Fitting an antibody to a cellobiose-specific IIB component

How does a binder grip a surface that is partly greasy, partly charged and partly bare backbone? The target is the cellobiose-specific IIB component of the PTS system from Entomoplasmatales, possibly one domain of the full protein. The site combines a helix carrying hydrophobic and acidic side chains, a loop of small residues, and a strand offering backbone hydrogen bonds.

Target sequence: MKKILLCCSAGFSTSVLVEKMYNWFDDNDIDVRLEAVPLAQVKSIVTEWDMVLIAPQMAYAINEIKALTDKPVAAIPAAIYQNGSGKEVAELAMSLYK

Starting antibody Fv: VH: EVQLEQSGAELMKPGASVKISCKATGYIFLFRSSEWIKQRPGHSLEWIGEIYVGDGETYYNEKVKGKVTFTADASSNTAYMQLSSLTSEDSAVYYCARWYRSNLYWGQGTTLTVSS VL: DIELTQSPATLSVTPGDSVSLSCRASQSVFFNLHWYQQKSHESPRLLIKYAPLRTSGIPSRFSGSGSGTDFTLSINSVETEDFGVYFCQQNMGIKGTFGGGTKLDIK

Here is the predicted structure of the unmutated complex.
């Protein structure tokens, strides 16, 4: 089971993105735990997670988050985030696993 | 259609153990957790924990440590919950549930009655 | 642990009334809050997920709102089939917790 943390700001579009990502993972038989959290909460939980994806609005925090974990940390390109592309964000996540 | 079928009602004495099963049929999705939820009469839903049927990874509510054990059989897509050292406080309906494509599918529930 | 407090415990209404059910979290759950309906002798049914997202097949008279600690389930023009118990659930992190429920009764 893959544990993916999404660091983002609150909003309806983020709820939709999470749902679309889960749908893509289910369609591809990939077992995941995906959770969206604000930046302030990342520090307290990041050690339990296998990777962190960062919404483009939070990209300034990437080095701070990389300092908290030895797991992959990547910013989501603005284009795929703004389009709400669950497939492309899920594919980004999968590309970070070895 | 996706269905979760739970084992039938159980009438048990205090101190016994019981094992409840939850089998997924229809479209088989081995890769999502089986969630277990307890509901005592007149009470809210209580999350017991989860097991990932594919790899056997388990997570338990701290309140049920030592009481509950999850197991799974991936070949039959079946999750199991064993309760030990039964007391009257274990009398409840027990549900299993699984997420698939933004829906949560529930089993029909298994009623456990523990009476002296 | 994150505690969810639902209010009121019971709400008595006449069909056609509009109602709002409250769920308050002891600490922020962001938008990771879900609403369930349970009718007598039935398994719960997922109504609303991730705060505002209606599950497929749920009538548009049901809506969810809120984020952080304060969440609301609204039912516009209650129908006789809507009576039952409503639970909120958070699943931020691995451990999920449920609120105590709000019983929607006929007046």
């Amino acid at each position: 089971m893959k544990k993916i943390l999404l660091c983002c700001s609150a909003g309806f579009s983020t709820s939709v993105l999470v749902e679309k990502m889960y749908n893509w993972f289910d369609d591809n038989d990939i077992d995941v735990r995906l959770e969206a959290v604000p930046l302030a909460q990342v520090k307290s939980i990041v050690t339990e997670w296998d990777m962190v994806l960062i919404a483009p609005q939070m990209a300034y925090a990437i080095n701070e988050i990389k300092a908290l974990t030895d797991k992959p940390v990547a910013a989501i390109p603005a284009a795929i985030y703004q389009n709400g592309s669950g497939k492309e964000v899920a594919e980004l996540a999968m590309s970070l696993y070895k | 259609e996706v269905q979760l079928e739970q084992s039938g009602a159980e009438l048990m004495k205090p101190g016994a153990s019981v094992k409840i099963s939850c089998k997924a049929t229809g479209y088989i999705f081995l890769f999502r957790s089986s969630e277990w939820i307890k509901q005592r009469p007149g009470h809210s839903l209580e999350w017991i924990g989860e097991i990932y049927v594919g790899d056997g990874e388990t997570y338990y509510n701290e309140k049920v440590k030592g009481k509950v054990t999850f197991t799974a059989d991936a070949s039959s897509n079946t999750a199991y919950m064993q309760l030990s050292s039964l007391t009257s406080e274990d009398s409840a309906v027990y549900y299993c549930a699984r997420w698939y494509r933004s829906n949560l599918y529930w089993g029909q529930g298994t009623t456990l009655t523990v009476s002296s | 642990d994150i505690e969810l407090t639902q209010s009121p415990a019971t709400l008595s209404v006449t069909p056609g009334d509009s109602v709002s059910l409250s769920c308050r979290a002891s600490q922020s759950v962001f938008f990771n809050l879900h609403w369930y309906q349970q009718k007598s002798h039935e398994s719960p049914r997922l109504l609303i997920k991730y705060a505002p997202l209606r599950t497929s097949g749920i009538p548009s008279r049901f809506s969810g709102s809120g984020s952080g600690t304060d969440f609301t389930l609204s039912i516009n023009s209650v129908e006789t089939e809507d009576f039952g118990v409503y639970f909120c659930q958070q699943n931020m992190g691995i451990k999920g917790t449920f609120g105590g429920g709000t019983k929607l009764d006929i007046k």

Binder residues carry H: for the heavy chain or L: for the light, and target residues have no prefix. Numbering is sequential along each chain, not by an antibody scheme. Every structure here, and every gain, loss or tie, is a computational estimate rather than a measurement. Each step modifies the template, the best design so far.

We begin with L:G93Y in CDR-L3, which is predicted to keep affinity near baseline. The glycine hydrogen-bonds through its backbone to R33 and E35. Tyrosine keeps the R33 bond, loses the one to E35, bonds to Q41 and packs on I45. Elsewhere, L:I94 meets R33, while H:D55 comes close to the like-charged D31. Gains and costs may cancel, and the template stays.

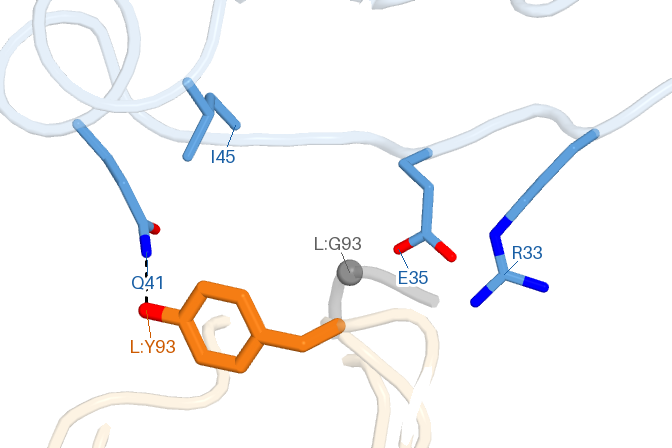
L:G93Y near R33, E35, Q41 and I45, with the old side chain gray, the new one orange and target residues blue. Here and below, any dashes link polar atoms that lie close in one sampled model; the text goes by what most predictions agree on, which may be fewer bonds.

The L:F31I variant is predicted to bind far better. In CDR-L1, the phenylalanine lies against T14, S15 and V18 of the helix and A36 of the strand. Isoleucine gives up V18 and adds the loop residue A10, while L:Y50 and L:P52 now pack on S15. The smaller hydrophobic side chain probably lets its neighbours settle closer to the helix. This variant becomes the template.

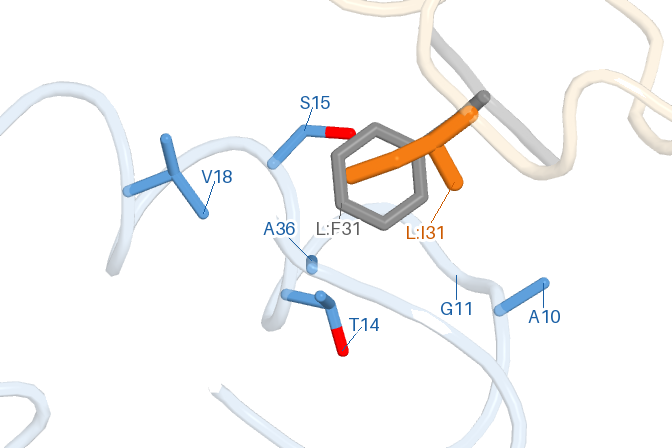
L:F31I among A10, G11, T14, S15, V18 and A36.

Together, H:F31H and L:F30A are predicted to reduce affinity. In CDR-H1, histidine rests on D29 and D31, where phenylalanine only grazed D31. In CDR-L1, L:F30 covers C8, S9, A10, A36, V37 and P38, whereas alanine merely brushes A10, A36 and P38. Losing that broad cover is the likelier cause, though the replacements are not separated. Neither is kept.

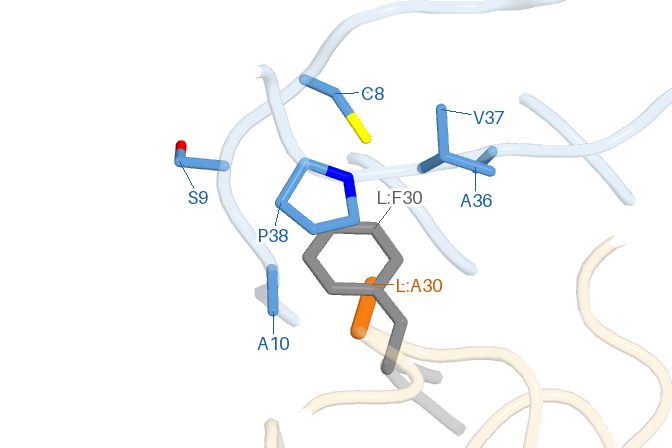
L:F30A beside C8, S9, A10 and A36 to P38.

With H:L30K and L:F30Y, modelled binding weakens. Neither leucine nor lysine at H:30 holds a lasting contact. Tyrosine retains most of the ring's packing and adds hydrogen bonds to the backbone of C8, S9 and A10, so the contacts alone do not explain the loss. Burying a hydroxyl costs hydration that new bonds may not repay, but the lysine could also be responsible. The template stands.

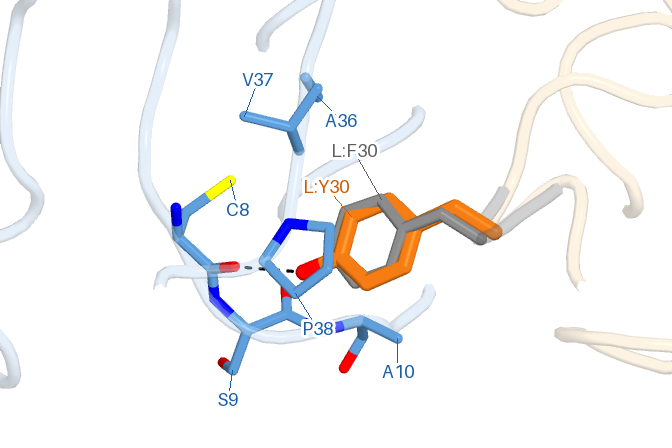
L:F30Y beside C8, S9, A10 and A36 to P38.

If H:E57N and H:Y59N are applied, binding is expected to stay about flat. In this template the glutamate skims M1 and the tyrosine packs against it, and neither asparagine keeps a stable contact. These CDR-H2 contacts therefore seem to contribute little. The pair is not carried forward.

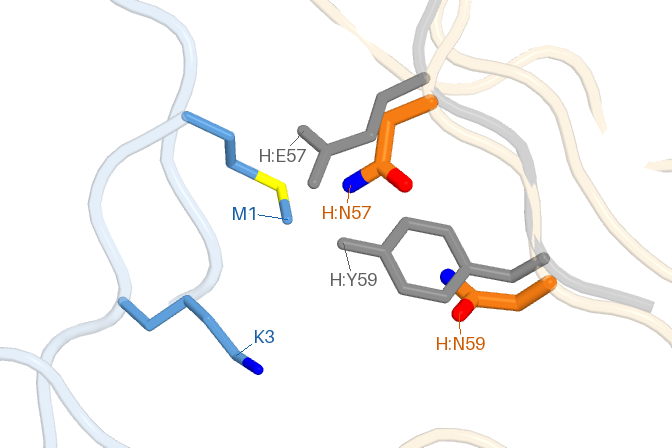
H:E57N and H:Y59N near M1 and K3.

Probably, H:L30T with H:F31S leaves the binder holding about as tightly. Threonine just reaches D29, and serine sits against D29 and D31, a reasonable setting for small polar groups. H:S102 gains a hydrogen bond to E19, but H:E50 loses a salt bridge to R33 and H:Y52 leaves D31. The exchange looks even, and the template is unchanged.

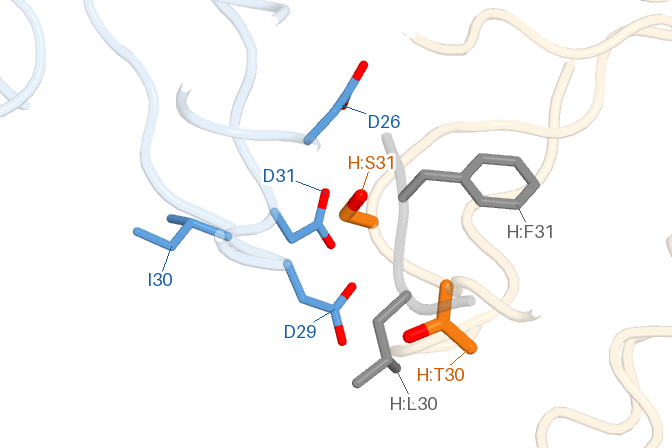
H:L30T and H:F31S near D26, D29, I30 and D31.

Relative to the template, L:N32G lowers predicted affinity. The asparagine hydrogen-bonds to the backbone of A36, and glycine makes no persistent contact. This single replacement suggests that pairing with the strand's backbone matters, although glycine may also loosen CDR-L1. The asparagine stays.

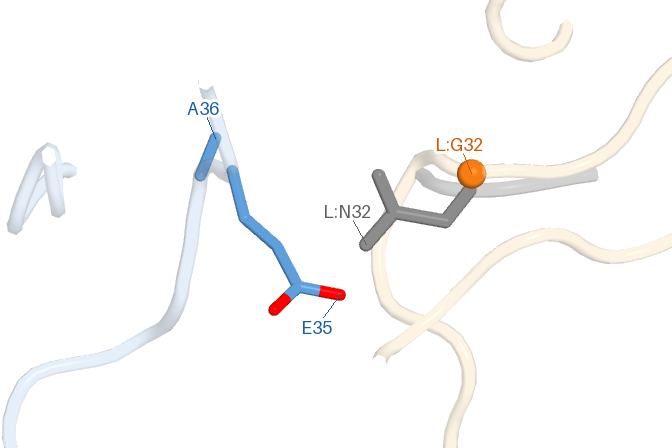
L:N32G beside E35 and A36.

The H:S102M variant binds about as well in the model. This CDR-H3 serine packs on E19 and hydrogen-bonds to N23 on the helix. Methionine loses that bond, keeps E19 and reaches Y22. Its flexible, nonpolar chain may recover against the ring what it gives up in polar contact. Serine is retained.

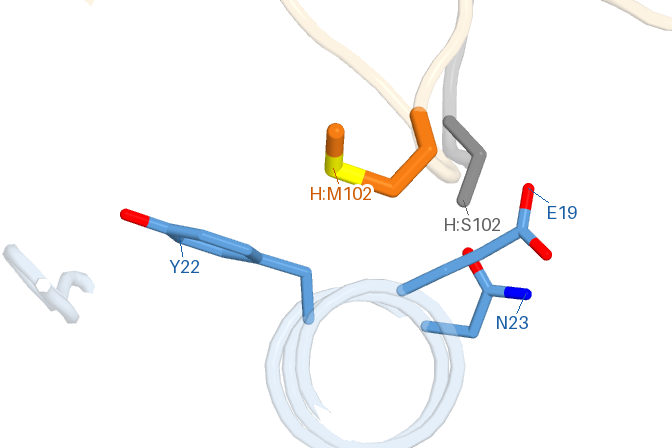
H:S102M against E19, Y22 and N23.

The pair H:Y100F and H:S102Q is predicted to reduce affinity. Phenylalanine packs on D26 as tyrosine did. Glutamine preserves the E19 contact and the N23 hydrogen bond, and adds packing on N23. These contacts offer no clear explanation, and we cannot assign the loss to either replacement. Both are dropped.

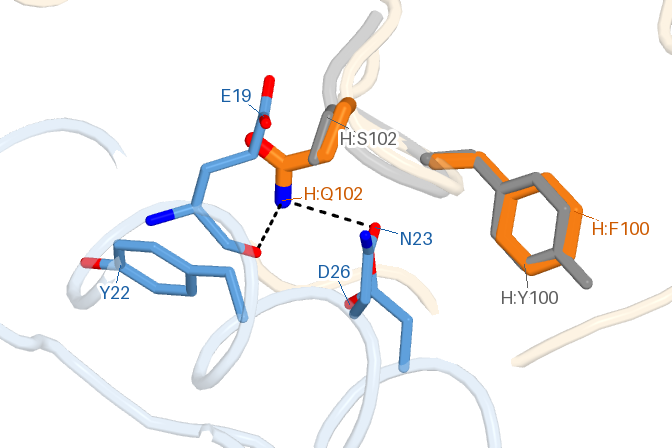
H:Y100F and H:S102Q near E19, Y22, N23 and D26.

With H:S102V, computed binding weakens. Valine touches E19 and Y22 and forfeits the N23 bond, just as methionine did without penalty, so the missing bond cannot be the whole story. A stiff, beta-branched side chain may fit here less easily than a flexible one. The template keeps its serine.

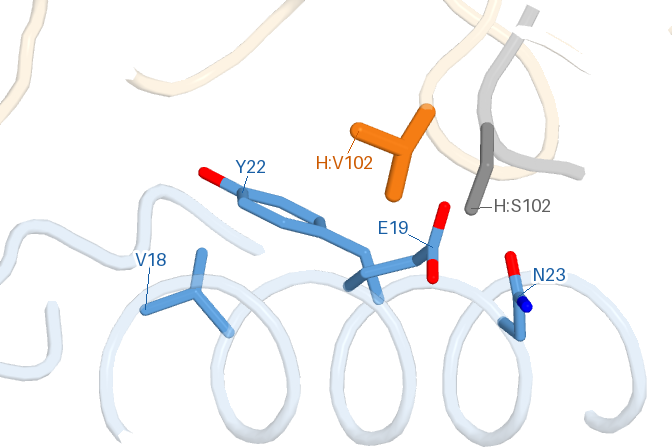
H:S102V near V18, E19, Y22 and N23.

If H:D55L is applied, binding is predicted to fall sharply. The CDR-H2 aspartate hydrogen-bonds to the backbone of M1, which a leucine side chain cannot do. The variant cannot be placed on the target with confidence, so its contacts are unknown. The aspartate may anchor the start of the target chain or support its own loop, and it stays.

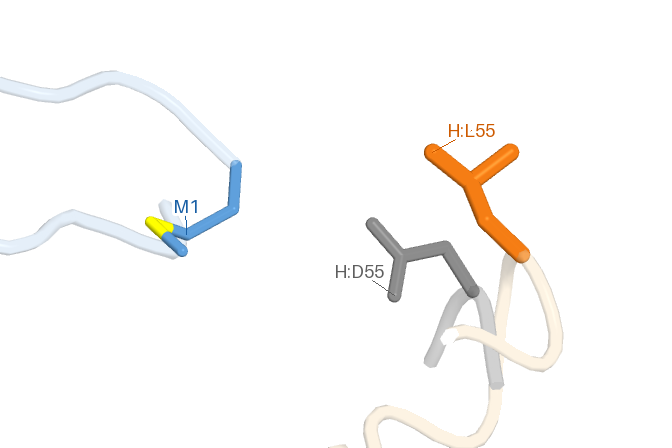
H:D55L near M1, with the variant laid onto the earlier design's pose.

Probably, H:Y52W with L:M92T leaves the binder holding more tightly. Tryptophan keeps the tyrosine's contacts with M1 and D31 and extends to V32 and R33 on the strand. In CDR-L3, methionine packed on Q41, while threonine only brushes E35 and Q41. The broader ring is a plausible source of the gain, but relief of crowding at L:92 could contribute. Both enter the template.

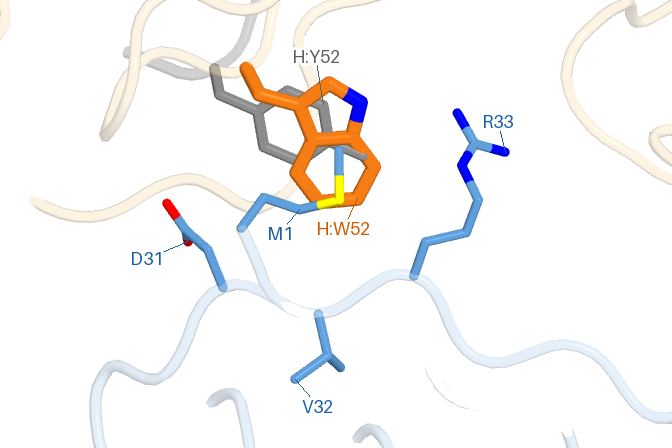
H:Y52W against M1, D31, V32 and R33.

Against this new baseline, L:T92W lowers predicted affinity by a large margin. Tryptophan trades the threonine's light touches for packing on V37 and Q41. More contact is not necessarily a better fit: a position that accepts methionine and threonine may be unable to house a rigid double ring without disturbing its neighbours. Threonine stays.

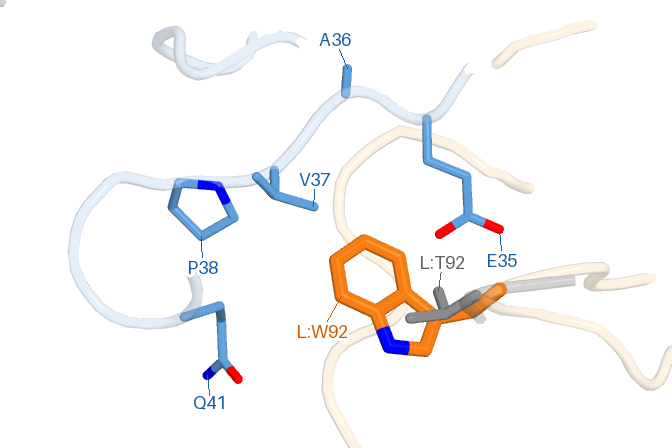
L:T92W near E35, A36, V37, P38 and Q41.

The variant with H:F31H and L:I94F is predicted to bind better. Histidine packs on D31, which phenylalanine only grazed. In CDR-L3, isoleucine hardly reached R33, whereas phenylalanine lies against K3, R33 and W49, and an aromatic face suits both cationic side chains and another ring. H:E57 now packs on M1, and a backbone bond to R33 passes from L:G93 to L:N91. H:R32 loses packing on D26, and H:S102 loses a bond to the E19 backbone. The new ring is an attractive explanation, but it is not tested alone. Both replacements join the template.

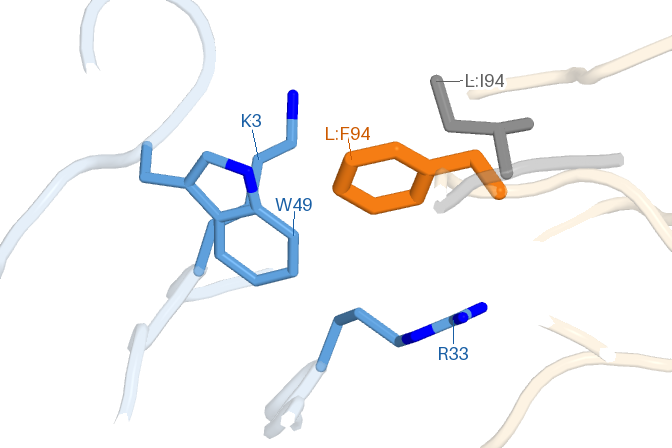
L:I94F against K3, R33 and W49.

Combined, L:F30V and L:N91T are predicted to reduce affinity. Valine holds A10, V37 and P38 but gives up the ring's contacts with C8, S9 and A36. Threonine keeps the backbone bond to R33. Thinner cover of the loop may be the cost, though a branched residue at L:91 could also be at fault. The template stands.

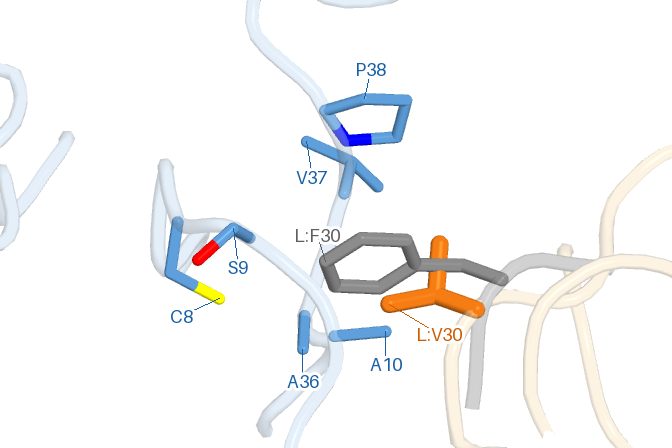
L:F30V beside C8, S9, A10 and A36 to P38.

With L:F30V and L:K49H, predicted binding holds roughly steady. Valine again loses C8 and S9 but here keeps A36. At framework position L:49, histidine exchanges the lysine's salt bridge with E19 for a hydrogen bond and packing. H:S102 gains a bond to E19 and L:S28 a backbone bond to Q41, while L:I31 leaves T14. Either these gains offset the smaller side chain, or valine costs little and L:N91T caused the previous loss. Neither replacement is adopted.

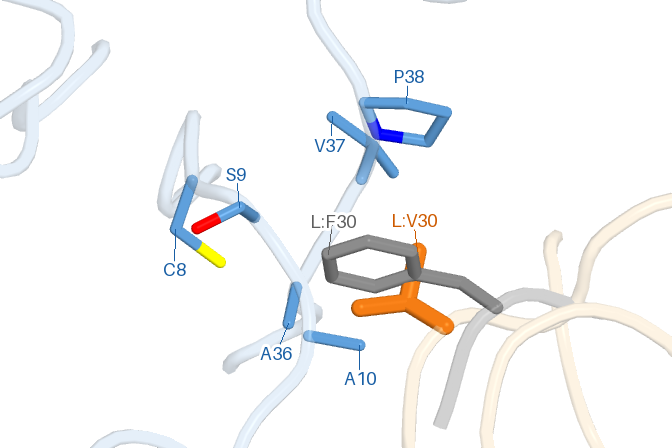
L:F30V near C8, S9, A10, A36, V37 and P38.

The best design overall carries H:F31H, H:Y52W, L:F31I, L:M92T and L:I94F. It is predicted to bind far better than the starting antibody, and its interface is modelled with confidence.

Final sequence: VH: EVQLEQSGAELMKPGASVKISCKATGYIFLHRSSEWIKQRPGHSLEWIGEIWVGDGETYYNEKVKGKVTFTADASSNTAYMQLSSLTSEDSAVYYCARWYRSNLYWGQGTTLTVSS VL: DIELTQSPATLSVTPGDSVSLSCRASQSVFINLHWYQQKSHESPRLLIKYAPLRTSGIPSRFSGSGSGTDFTLSINSVETEDFGVYFCQQNTGFKGTFGGGTKLDIK

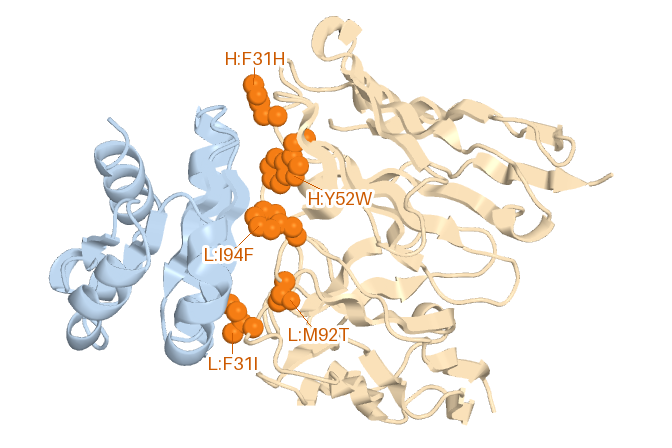
The whole final complex, with the target pale blue, the binder pale orange and side chains that differ from the start as orange spheres.

What does this target want? The predictions favor hydrophobic side chains sized to their sites. The clearest case is isoleucine at L:31, between loop, helix and strand. Beside it, phenylalanine at L:30 covers C8 to A10 and A36 to P38, and no variant replacing it comes out ahead. Broad rings at H:52 and L:94, both reaching R33, appear in the other improvements, though each arrives with a partner replacement.

The predictions also favor keeping H:D55 and L:N32, polar side chains that bond to target backbone. Along the helix, the design retains packing from L:Y50, L:P52 and L:L53, and salt bridges from L:K49 to E19, H:R32 to D26 and H:R101 to D27, although none of these is tested alone. H:31, H:57, H:59 and L:93 look more forgiving, and H:102 accepts serine or methionine. The replacements to avoid, by these estimates, are tryptophan at L:92, leucine at H:55, glycine at L:32 and valine at H:102.